Mutating a minibinder against a Blastopirellula DUF4347 domain

The binder covers a broad surface of the target, a DUF4347 domain-containing protein from Blastopirellula. This surface consists of strands with a hydrophobic middle, bordered by a helix and by loops rich in serine and acidic residues. The 74-residue minibinder lies across it using four strands and their loops. All structures and effects on binding here come from a computer model, and none is measured.

Target sequence: MSYGQMILLTAADPWDLERLEAHLCADCEAEPEIGMLISSSPEGARFLELQWEDWAIAVVYESGDIVRQESAEIAQSFAEFREDQERIANCSQRIIVMASDDPEMEHFHDFALLIESLEKLPGAVLFDPENETFS

Starting binder: SLEEVLRIAEEIADELEAEARARRARGERLPWWKFYLARVRVDDEVYTLLFKVRGGEIELLIANPDGHFYELRR

Predicted structure:
Amino acid sequence: MSYGQMILLTAADPWDLERLEAHLCADCEAEPEIGMLISSSPEGARFLELQWEDWAIAVVYESGDIVRQESAEIAQSFAEFREDQERIANCSQRIIVMASDDPEMEHFHDFALLIESLEKLPGAVLFDPENETFS
Amino acid sequence: SLEEVLRIAEEIADELEAEARARRARGERLPWWKFYLARVRVDDEVYTLLFKVRGGEIELLIANPDGHFYELRR
Repeated sequence: MSYGQMILLTAADPWDLERLEAHLCADCEAEPEIGMLISSSPEGARFLELQWEDWAIAVVYESGDIVRQESAEIAQSFAEFREDQERIANCSQRIIVMASDDPEMEHFHDFALLIESLEKLPGAVLFDPENETFS
Repeated sequence: SLEEVLRIAEEIADELEAEARARRARGERLPWWKFYLARVRVDDEVYTLLFKVRGGEIELLIANPDGHFYELRR
């Protein structure tokens, strides 16, 4: 069982991985044993890795024209009757959460807590791209 | 070595492509996106592999323990 979630950040205020790390650290005060590491590519792609002994999550921040194009596709295809369709369509920044395999669902609550923390971000809209649903 | 990590990543990518072909052959619709993360241990180092699958196309990022990583597109 691999968990995944997209969070569209529809507010104008820009984010970044360091700001996300600070937010998660403030919310995860009760989980002090999670390792956090920011990884970067030579091409500039970056993600935050949250590490448990036997499990990991990547939190990927993306922004720019490609994100806006894909947000418009999501809005057109899956947000047709939502009041916030236009706000979704114009979104130019997002978070993608990817988790390693969890076949016995030992870490579902850890995933859920992370998503709850990210849901608090201004203008957050949760979209599940595998099931093509908003929450 | 990095060569072994890339070989493992290519094997996983081949499996993901085969799964997508099998689903399509059964008449199933592929999800808009599916994300997958794998951690692989090679020579006592752990590498993180991030797979972003859209319509059967795969984008792969490999992160080594010191925070450098590579992109592989298929």

Every mutation is on the binder, and each design is compared with the parent, meaning the best design up to that point.

1. Lys34→Asn/Phe35→Val/Leu50→Asn/Pro65→Val is predicted to diminish binding sharply, leaving no reliable pose. In the parent, Lys34 pairs with target Glu130, while the strand residues Phe35 and Leu50 cover the hydrophobic patch around target Met98. Losing a charge and shrinking or polarizing that cover could both hurt. The starting binder remains the parent.

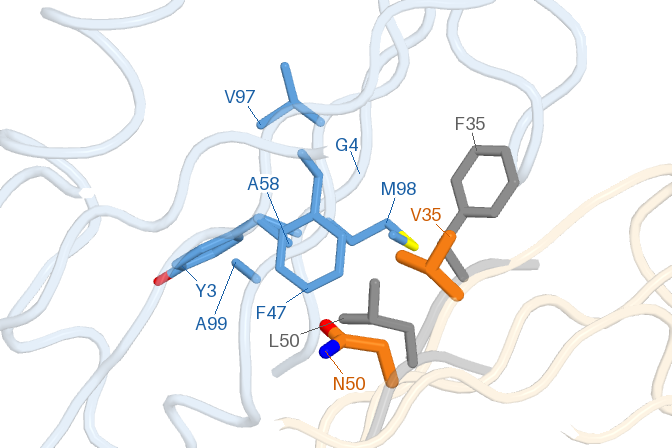
Phe35→Val/Leu50→Asn near target Phe47, Ala58 and Met98, with old side chains gray, new ones orange and target residues blue. These views use one predicted model apiece and draw its polar contacts as dashes; the text goes by what most predictions agree on, which may be fewer bonds.

2. Trp32→Ile/Pro65→Arg/Tyr70→Leu leaves computed binding about level, so the parent stays. Loop residue Trp32 spreads over target Ile74, Phe78, Phe127, Pro129 and Glu132, whereas Ile rests only on Phe78. Arg65 adds a hydrogen bond from its backbone to target Gln51, and position 70 has no lasting contact either way. Gains and losses may cancel.

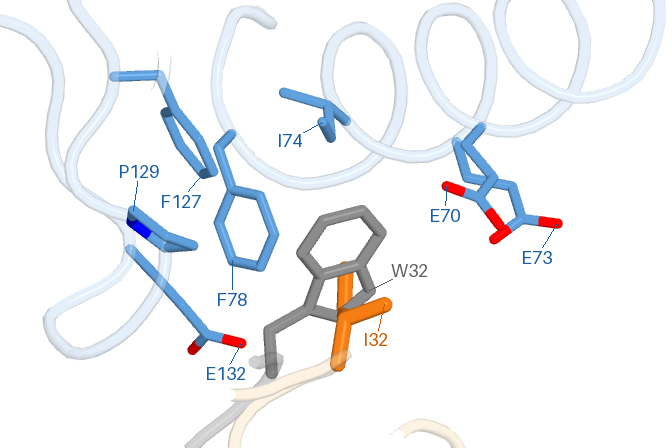
Trp32→Ile near target Ile74, Phe78, Phe127 and Pro129.

3. With Phe35→Met/Leu37→Glu/Thr48→Val/Arg54→Val, computed binding goes down and the design is dropped. The model cannot place it with confidence. Glu37 would put a charge where Leu lies against target Ala58 and Met98, and the valines cannot make Thr48's hydrogen bond to target Glu49 or Arg54's salt bridges to target Glu70 and Glu73. Any of these could contribute.

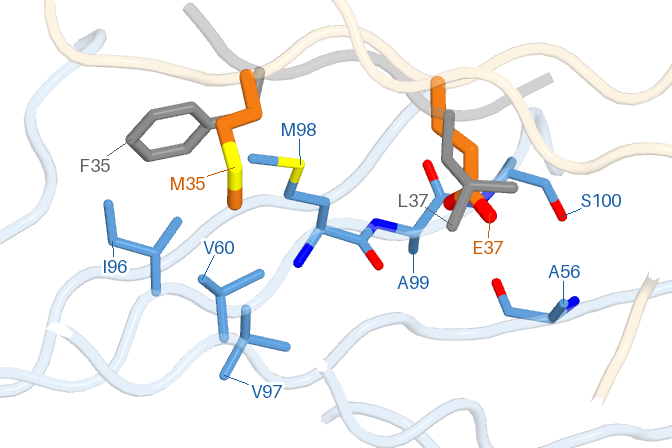
Leu37→Glu/Phe35→Met, laid onto the parent's pose, near target Ile96, Met98 and Ala99.

4. Arg29→Thr/Leu37→Ile/Glu71→Gly gives a predicted loss, again without a trustworthy pose, and is set aside. Removing Glu71 should ease repulsion from target Glu43, but Thr29 gives up the salt bridge to target Glu132. Ile37, which branches near the backbone, may also fit Leu's place poorly.

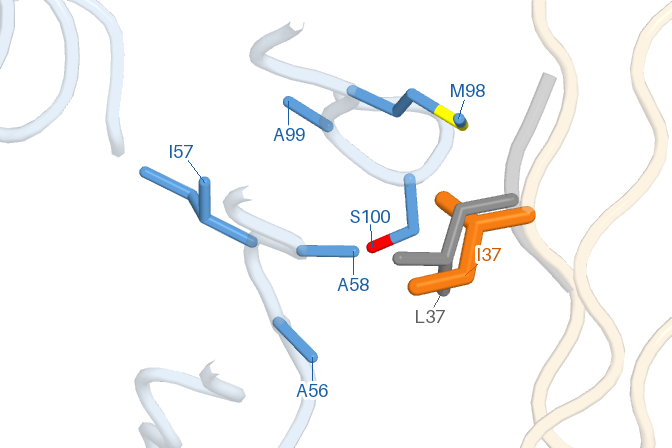
Leu37→Ile near target Ala58, Met98 and Ser100.

5. Trp32→Phe/Leu50→Met/Phe69→His is predicted to boost binding and becomes the parent. Phe32 still touches target Ile74 and Phe78 and adds a backbone hydrogen bond with target Pro129. Met50 keeps Leu's partners, target Phe47, Ala58 and Met98. On the fourth strand, His69 retains most of Phe's packing while hydrogen bonding to target Ser39 and the backbone of Ser40, Ser41 and Ala45. That suits a polar edge, though the credit cannot be divided.

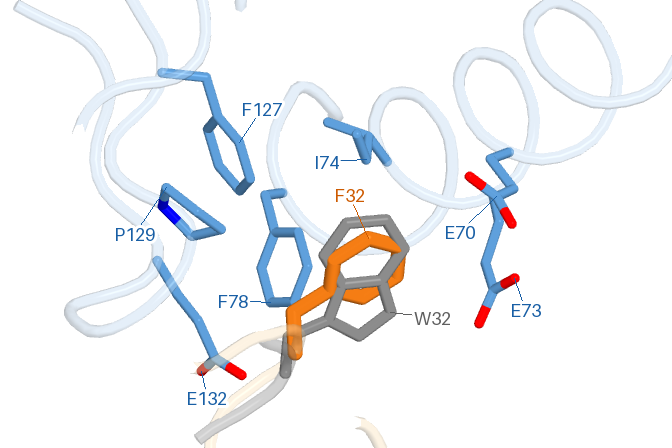
Trp32→Phe near target Ile74, Phe78 and Pro129.

6. For Pro31→Lys/Phe32→Leu/Phe35→Leu/Lys52→Tyr, the modelled interaction gets much weaker, and the parent is kept. No dependable pose emerges. The design removes aromatic rings that flank target Pro129, along with Pro31's contact with target Glu130 and Lys52's salt bridge to target Glu62, so the cause is unresolved.

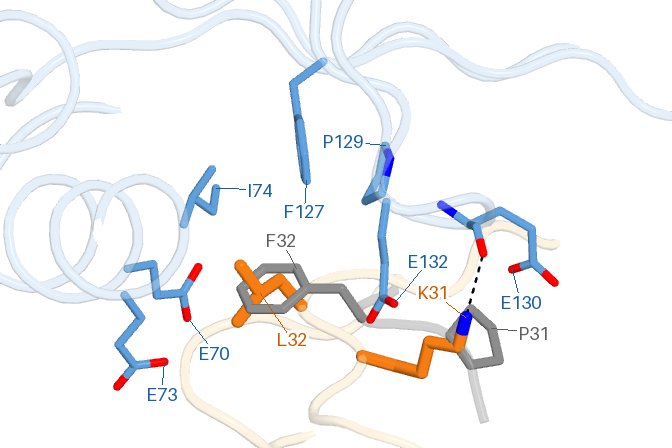
Phe32→Leu/Pro31→Lys near target Ile74, Pro129 and Glu130.

7. Phe32→Val scores below the parent in the model and is discarded. Val keeps the backbone hydrogen bond to target Glu132 but no longer reaches target Ile74, Phe78 or Pro129, and the binder's neighboring Trp33 also leaves Pro129. Val is probably too short for this hydrophobic spot.

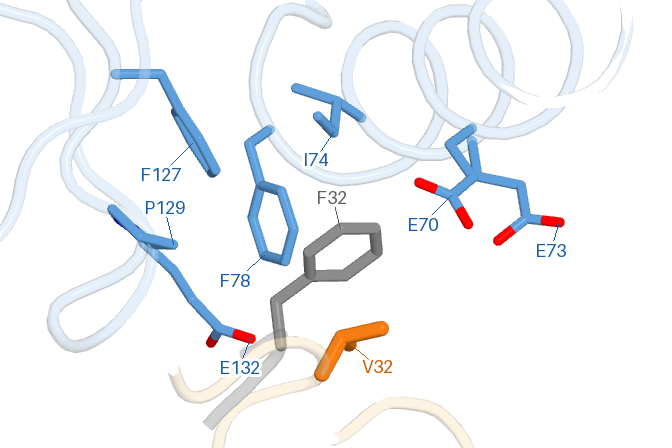
Phe32→Val near target Ile74, Phe78, Pro129 and Glu132.

8. Arg54→Ser brings a predicted loss, so Arg stays. From the second strand, Arg forms salt bridges with Glu70 and Glu73 on the target's helix, while Ser makes no stable contact. The binder's Lys52 also loses its pairing with target Glu62. A long, positive side chain seems well matched to this acidic stretch.

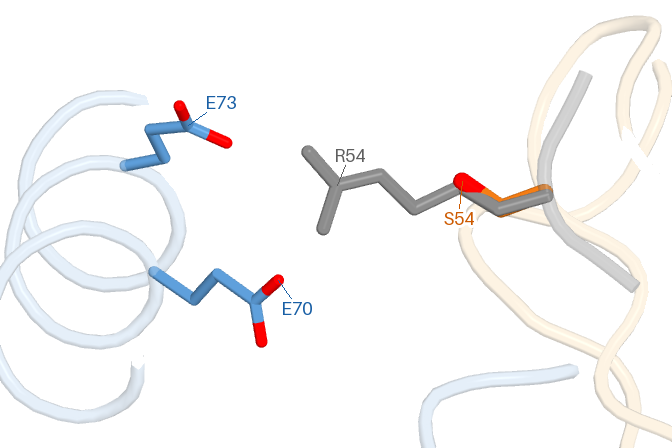
Arg54→Ser near target Glu70 and Glu73.

9. After Phe35→Lys, computed binding goes down steeply and the pose becomes uncertain. Phe sits against target Ile96, Met98 and Pro129, which offer no partner for a charged amine. This mutation isolates the position, and the likely cost is lost packing plus a charge in a greasy site. Phe is retained.

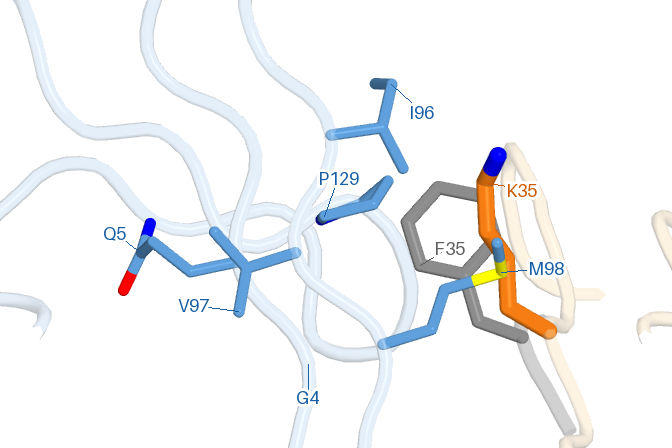
Phe35→Lys near target Ile96, Met98 and Pro129.

10. Thr48→Gln is predicted to diminish binding and is not kept. Thr, on the second strand, touches target Glu49 and hydrogen bonds to it, whereas Gln only grazes target Glu49, Gln51 and Ala56. Polarity alone appears insufficient, perhaps because the short Thr holds its hydroxyl at the right distance.

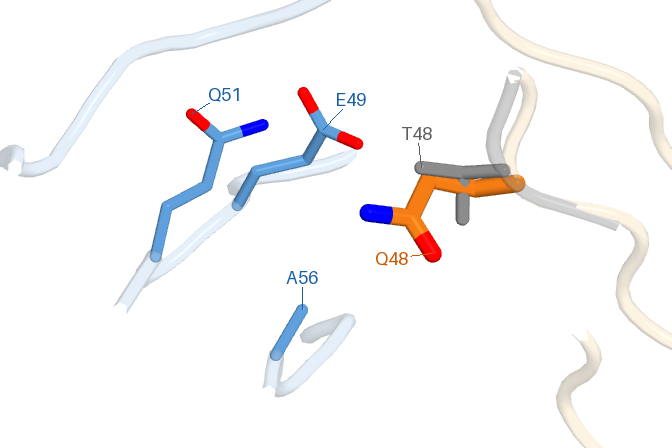
Thr48→Gln near target Glu49, Gln51 and Ala56.

11. Phe32→Ile/Leu37→Met/Arg39→Leu/His69→Ala yields a large predicted gain and takes over as parent. On the first strand, Met37 keeps Leu's contacts and also reaches target Ala56 and Ile57. Leu39 trades a hydrogen bond to the backbone of target Trp52 for packing against target Trp55 and Ser100. Ile32 holds on to target Phe78, and Ala69 replaces His's side-chain hydrogen bonds with a backbone pairing to target Ser40. Fuller hydrophobic cover and a closer strand edge are plausible reasons, but no mutation is tested alone.

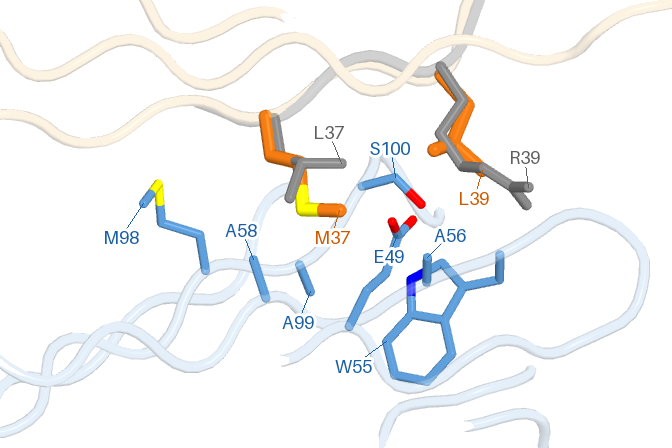
Leu37→Met/Arg39→Leu near target Trp55, Ala56, Met98 and Ser100.

12. Tyr36→Gly/Arg41→Pro/Lys52→Asp/Arg54→Ala scores far below the parent computationally and is rejected. Asp52 turns a salt bridge with target Glu62 into a like-charge encounter, and Ala54 abandons target Glu70 and Glu73. Tyr36 and Arg41 hardly touch the target, but Gly and Pro may destabilize their strand.

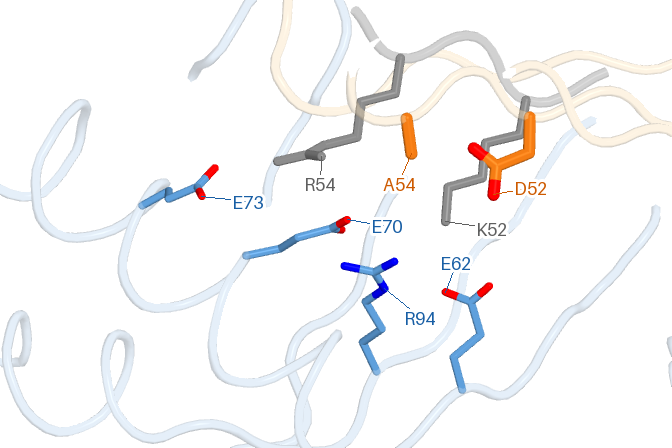
Lys52→Asp/Arg54→Ala near target Glu62, Glu70 and Glu73.

13. The mutations Trp33→Leu/Lys52→Gln/Ala69→Ser make the modelled interaction weaker, and the parent stands. Leu33 still touches target Glu70 but lacks Trp's hydrogen bond to it and its contact with target Ile74. Gln52 gives up the salt bridge to target Glu62. Ser69 adds hydrogen bonds to the backbone of target Ser40 and Ser41, apparently without compensating.

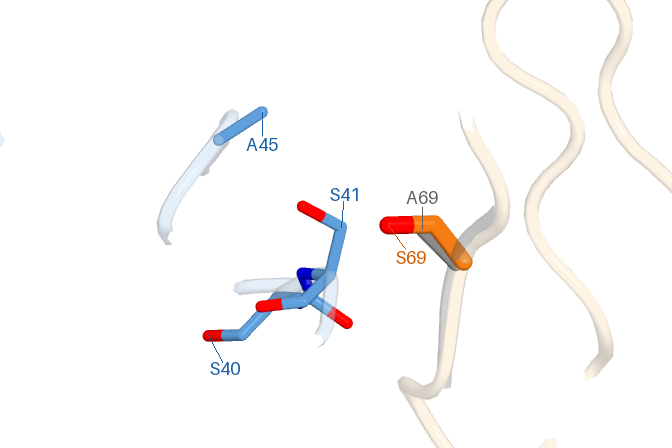
Ala69→Ser near target Ser40, Ser41 and Ala45.

14. With Pro65→Arg, computed binding goes up, making this the new parent. Pro, in a binder loop, only brushes the target. Arg lies against target Gln51, bonds to it through its own backbone, and hydrogen bonds to the backbone of target Trp52 and Trp55. Its reach and hydrogen bond donors likely suit this loop's carbonyls. Design 2 includes the same mutation, where other changes may mask its benefit.

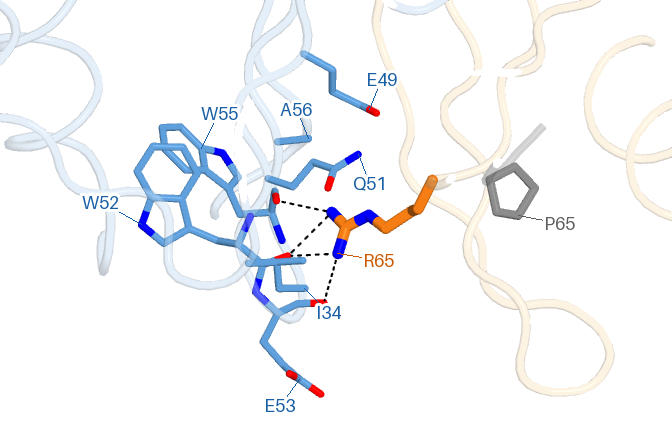
Pro65→Arg near target Gln51, Trp52 and Trp55.

15. Ile32→Val/Ala38→Met/Met50→Asp/Arg65→Lys produces a large predicted loss and goes no further. Val32 loses target Phe78, echoing design 7. Asp50 leaves target Phe47 and brings a negative charge close to target Glu49. Lys65 keeps Arg's charge but none of its hydrogen bonds. Position 38 only skims target Ser100 before and after.

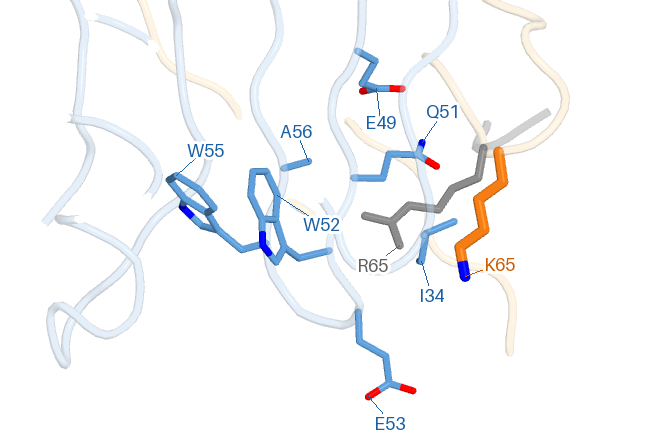
Arg65→Lys near target Gln51, Trp52 and Trp55.

16. Arg29→Phe/Trp33→Tyr/Arg41→Tyr/His68→Val is predicted to diminish binding, so the parent carries on. The aromatics at 29 and 41 remove salt bridges to target Glu132 and Asp54. Tyr33, like Leu earlier, loses the hydrogen bond to target Glu70 and the contact with target Ile74. His68 has little contact to lose. Poorer pairing with the target's acids may explain the result.

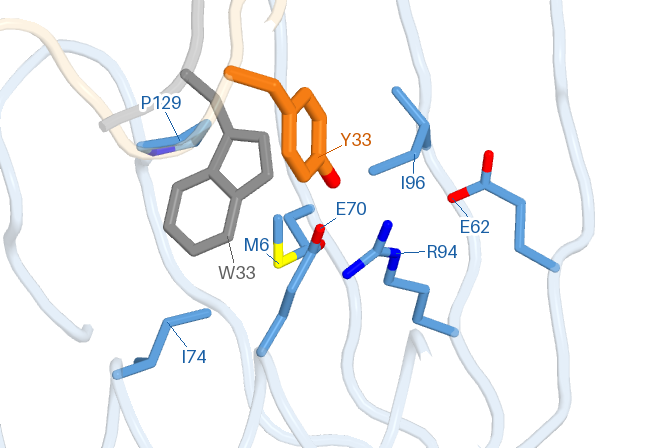
Trp33→Tyr near target Glu70 and Ile74.

17. Lys52→Phe makes no clear difference to computed binding and is not adopted. The salt bridge to target Glu62 gives way to packing against target Val60 and Met98. This position borders both acidic and hydrophobic surface, so one interaction can apparently stand in for the other.

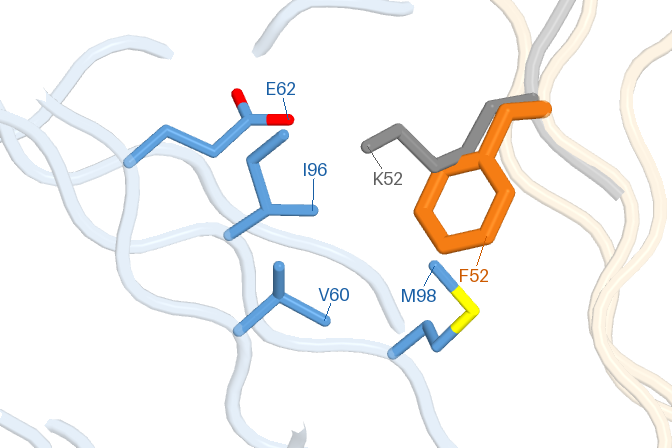
Lys52→Phe near target Val60, Glu62 and Met98.

18. On making Arg65→Ile, the modelled interaction gets much weaker, and Arg is kept. Ile still touches target Gln51 but loses the hydrogen bonds to it and to the backbone of target Trp52 and Trp55. The drop exceeds the gain over Pro in design 14, which these contacts do not fully explain.

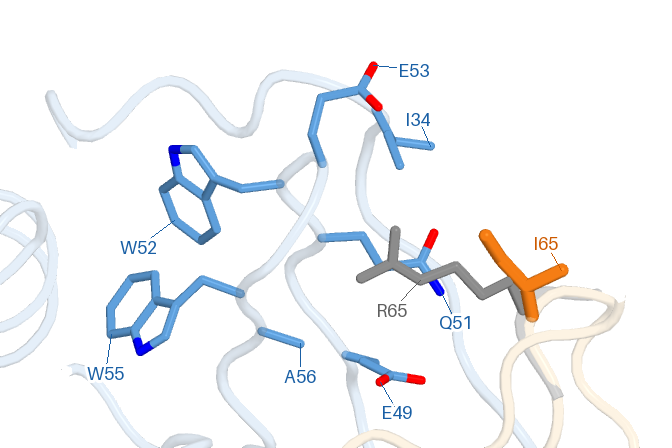
Arg65→Ile near target Gln51, Trp52 and Trp55.

The best overall is design 14, which has a confidently modelled interface and is predicted to bind far better than the starting binder. Relative to the start, it carries Trp32→Ile/Leu37→Met/Arg39→Leu/Leu50→Met/Pro65→Arg/Phe69→Ala.

Final binder: SLEEVLRIAEEIADELEAEARARRARGERLPIWKFYMALVRVDDEVYTLMFKVRGGEIELLIANRDGHAYELRR

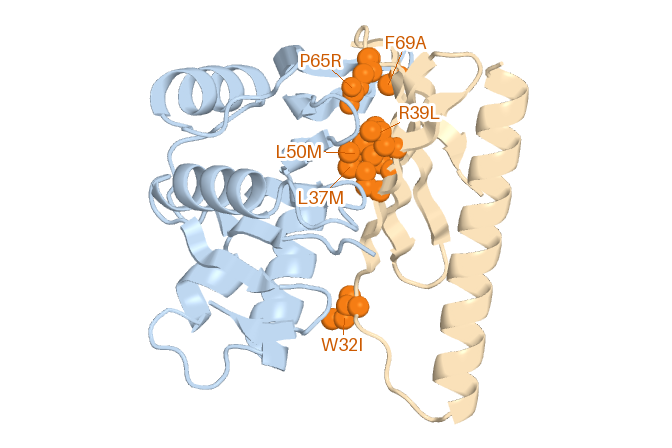
The whole final complex, with the target pale blue, the binder pale orange and side chains that differ from the start as orange spheres.

The predictions favor a hydrophobic center, with the binder's Phe35, Met37 and Met50 covering the strands around target Met98. Leu39 extends this cover to target Trp55, and position 32 needs enough nonpolar bulk to reach target Phe78, as Ile, Phe and Trp do and Val does not.

Around the rim, they favor specific polar partners: binder Arg54 for target Glu70 and Glu73, Thr48 for target Glu49, and Arg65 for the loop near target Trp52 and Trp55. Each is supported by a single mutation. Trp33, Ala69, Arg29, Lys34 and Arg41 also make useful-looking contacts, but their evidence, like that for positions 37, 39 and 50, comes only from combined mutations. Position 52 accepts Lys or Phe.

The model argues against a charge at binder position 35, shortening Arg54, lengthening Thr48 to Gln and replacing Arg65 with Ile. Less directly, it also disfavors acidic side chains at 37, 50 or 52, where they face hydrophobic surface or the target's own negative charges.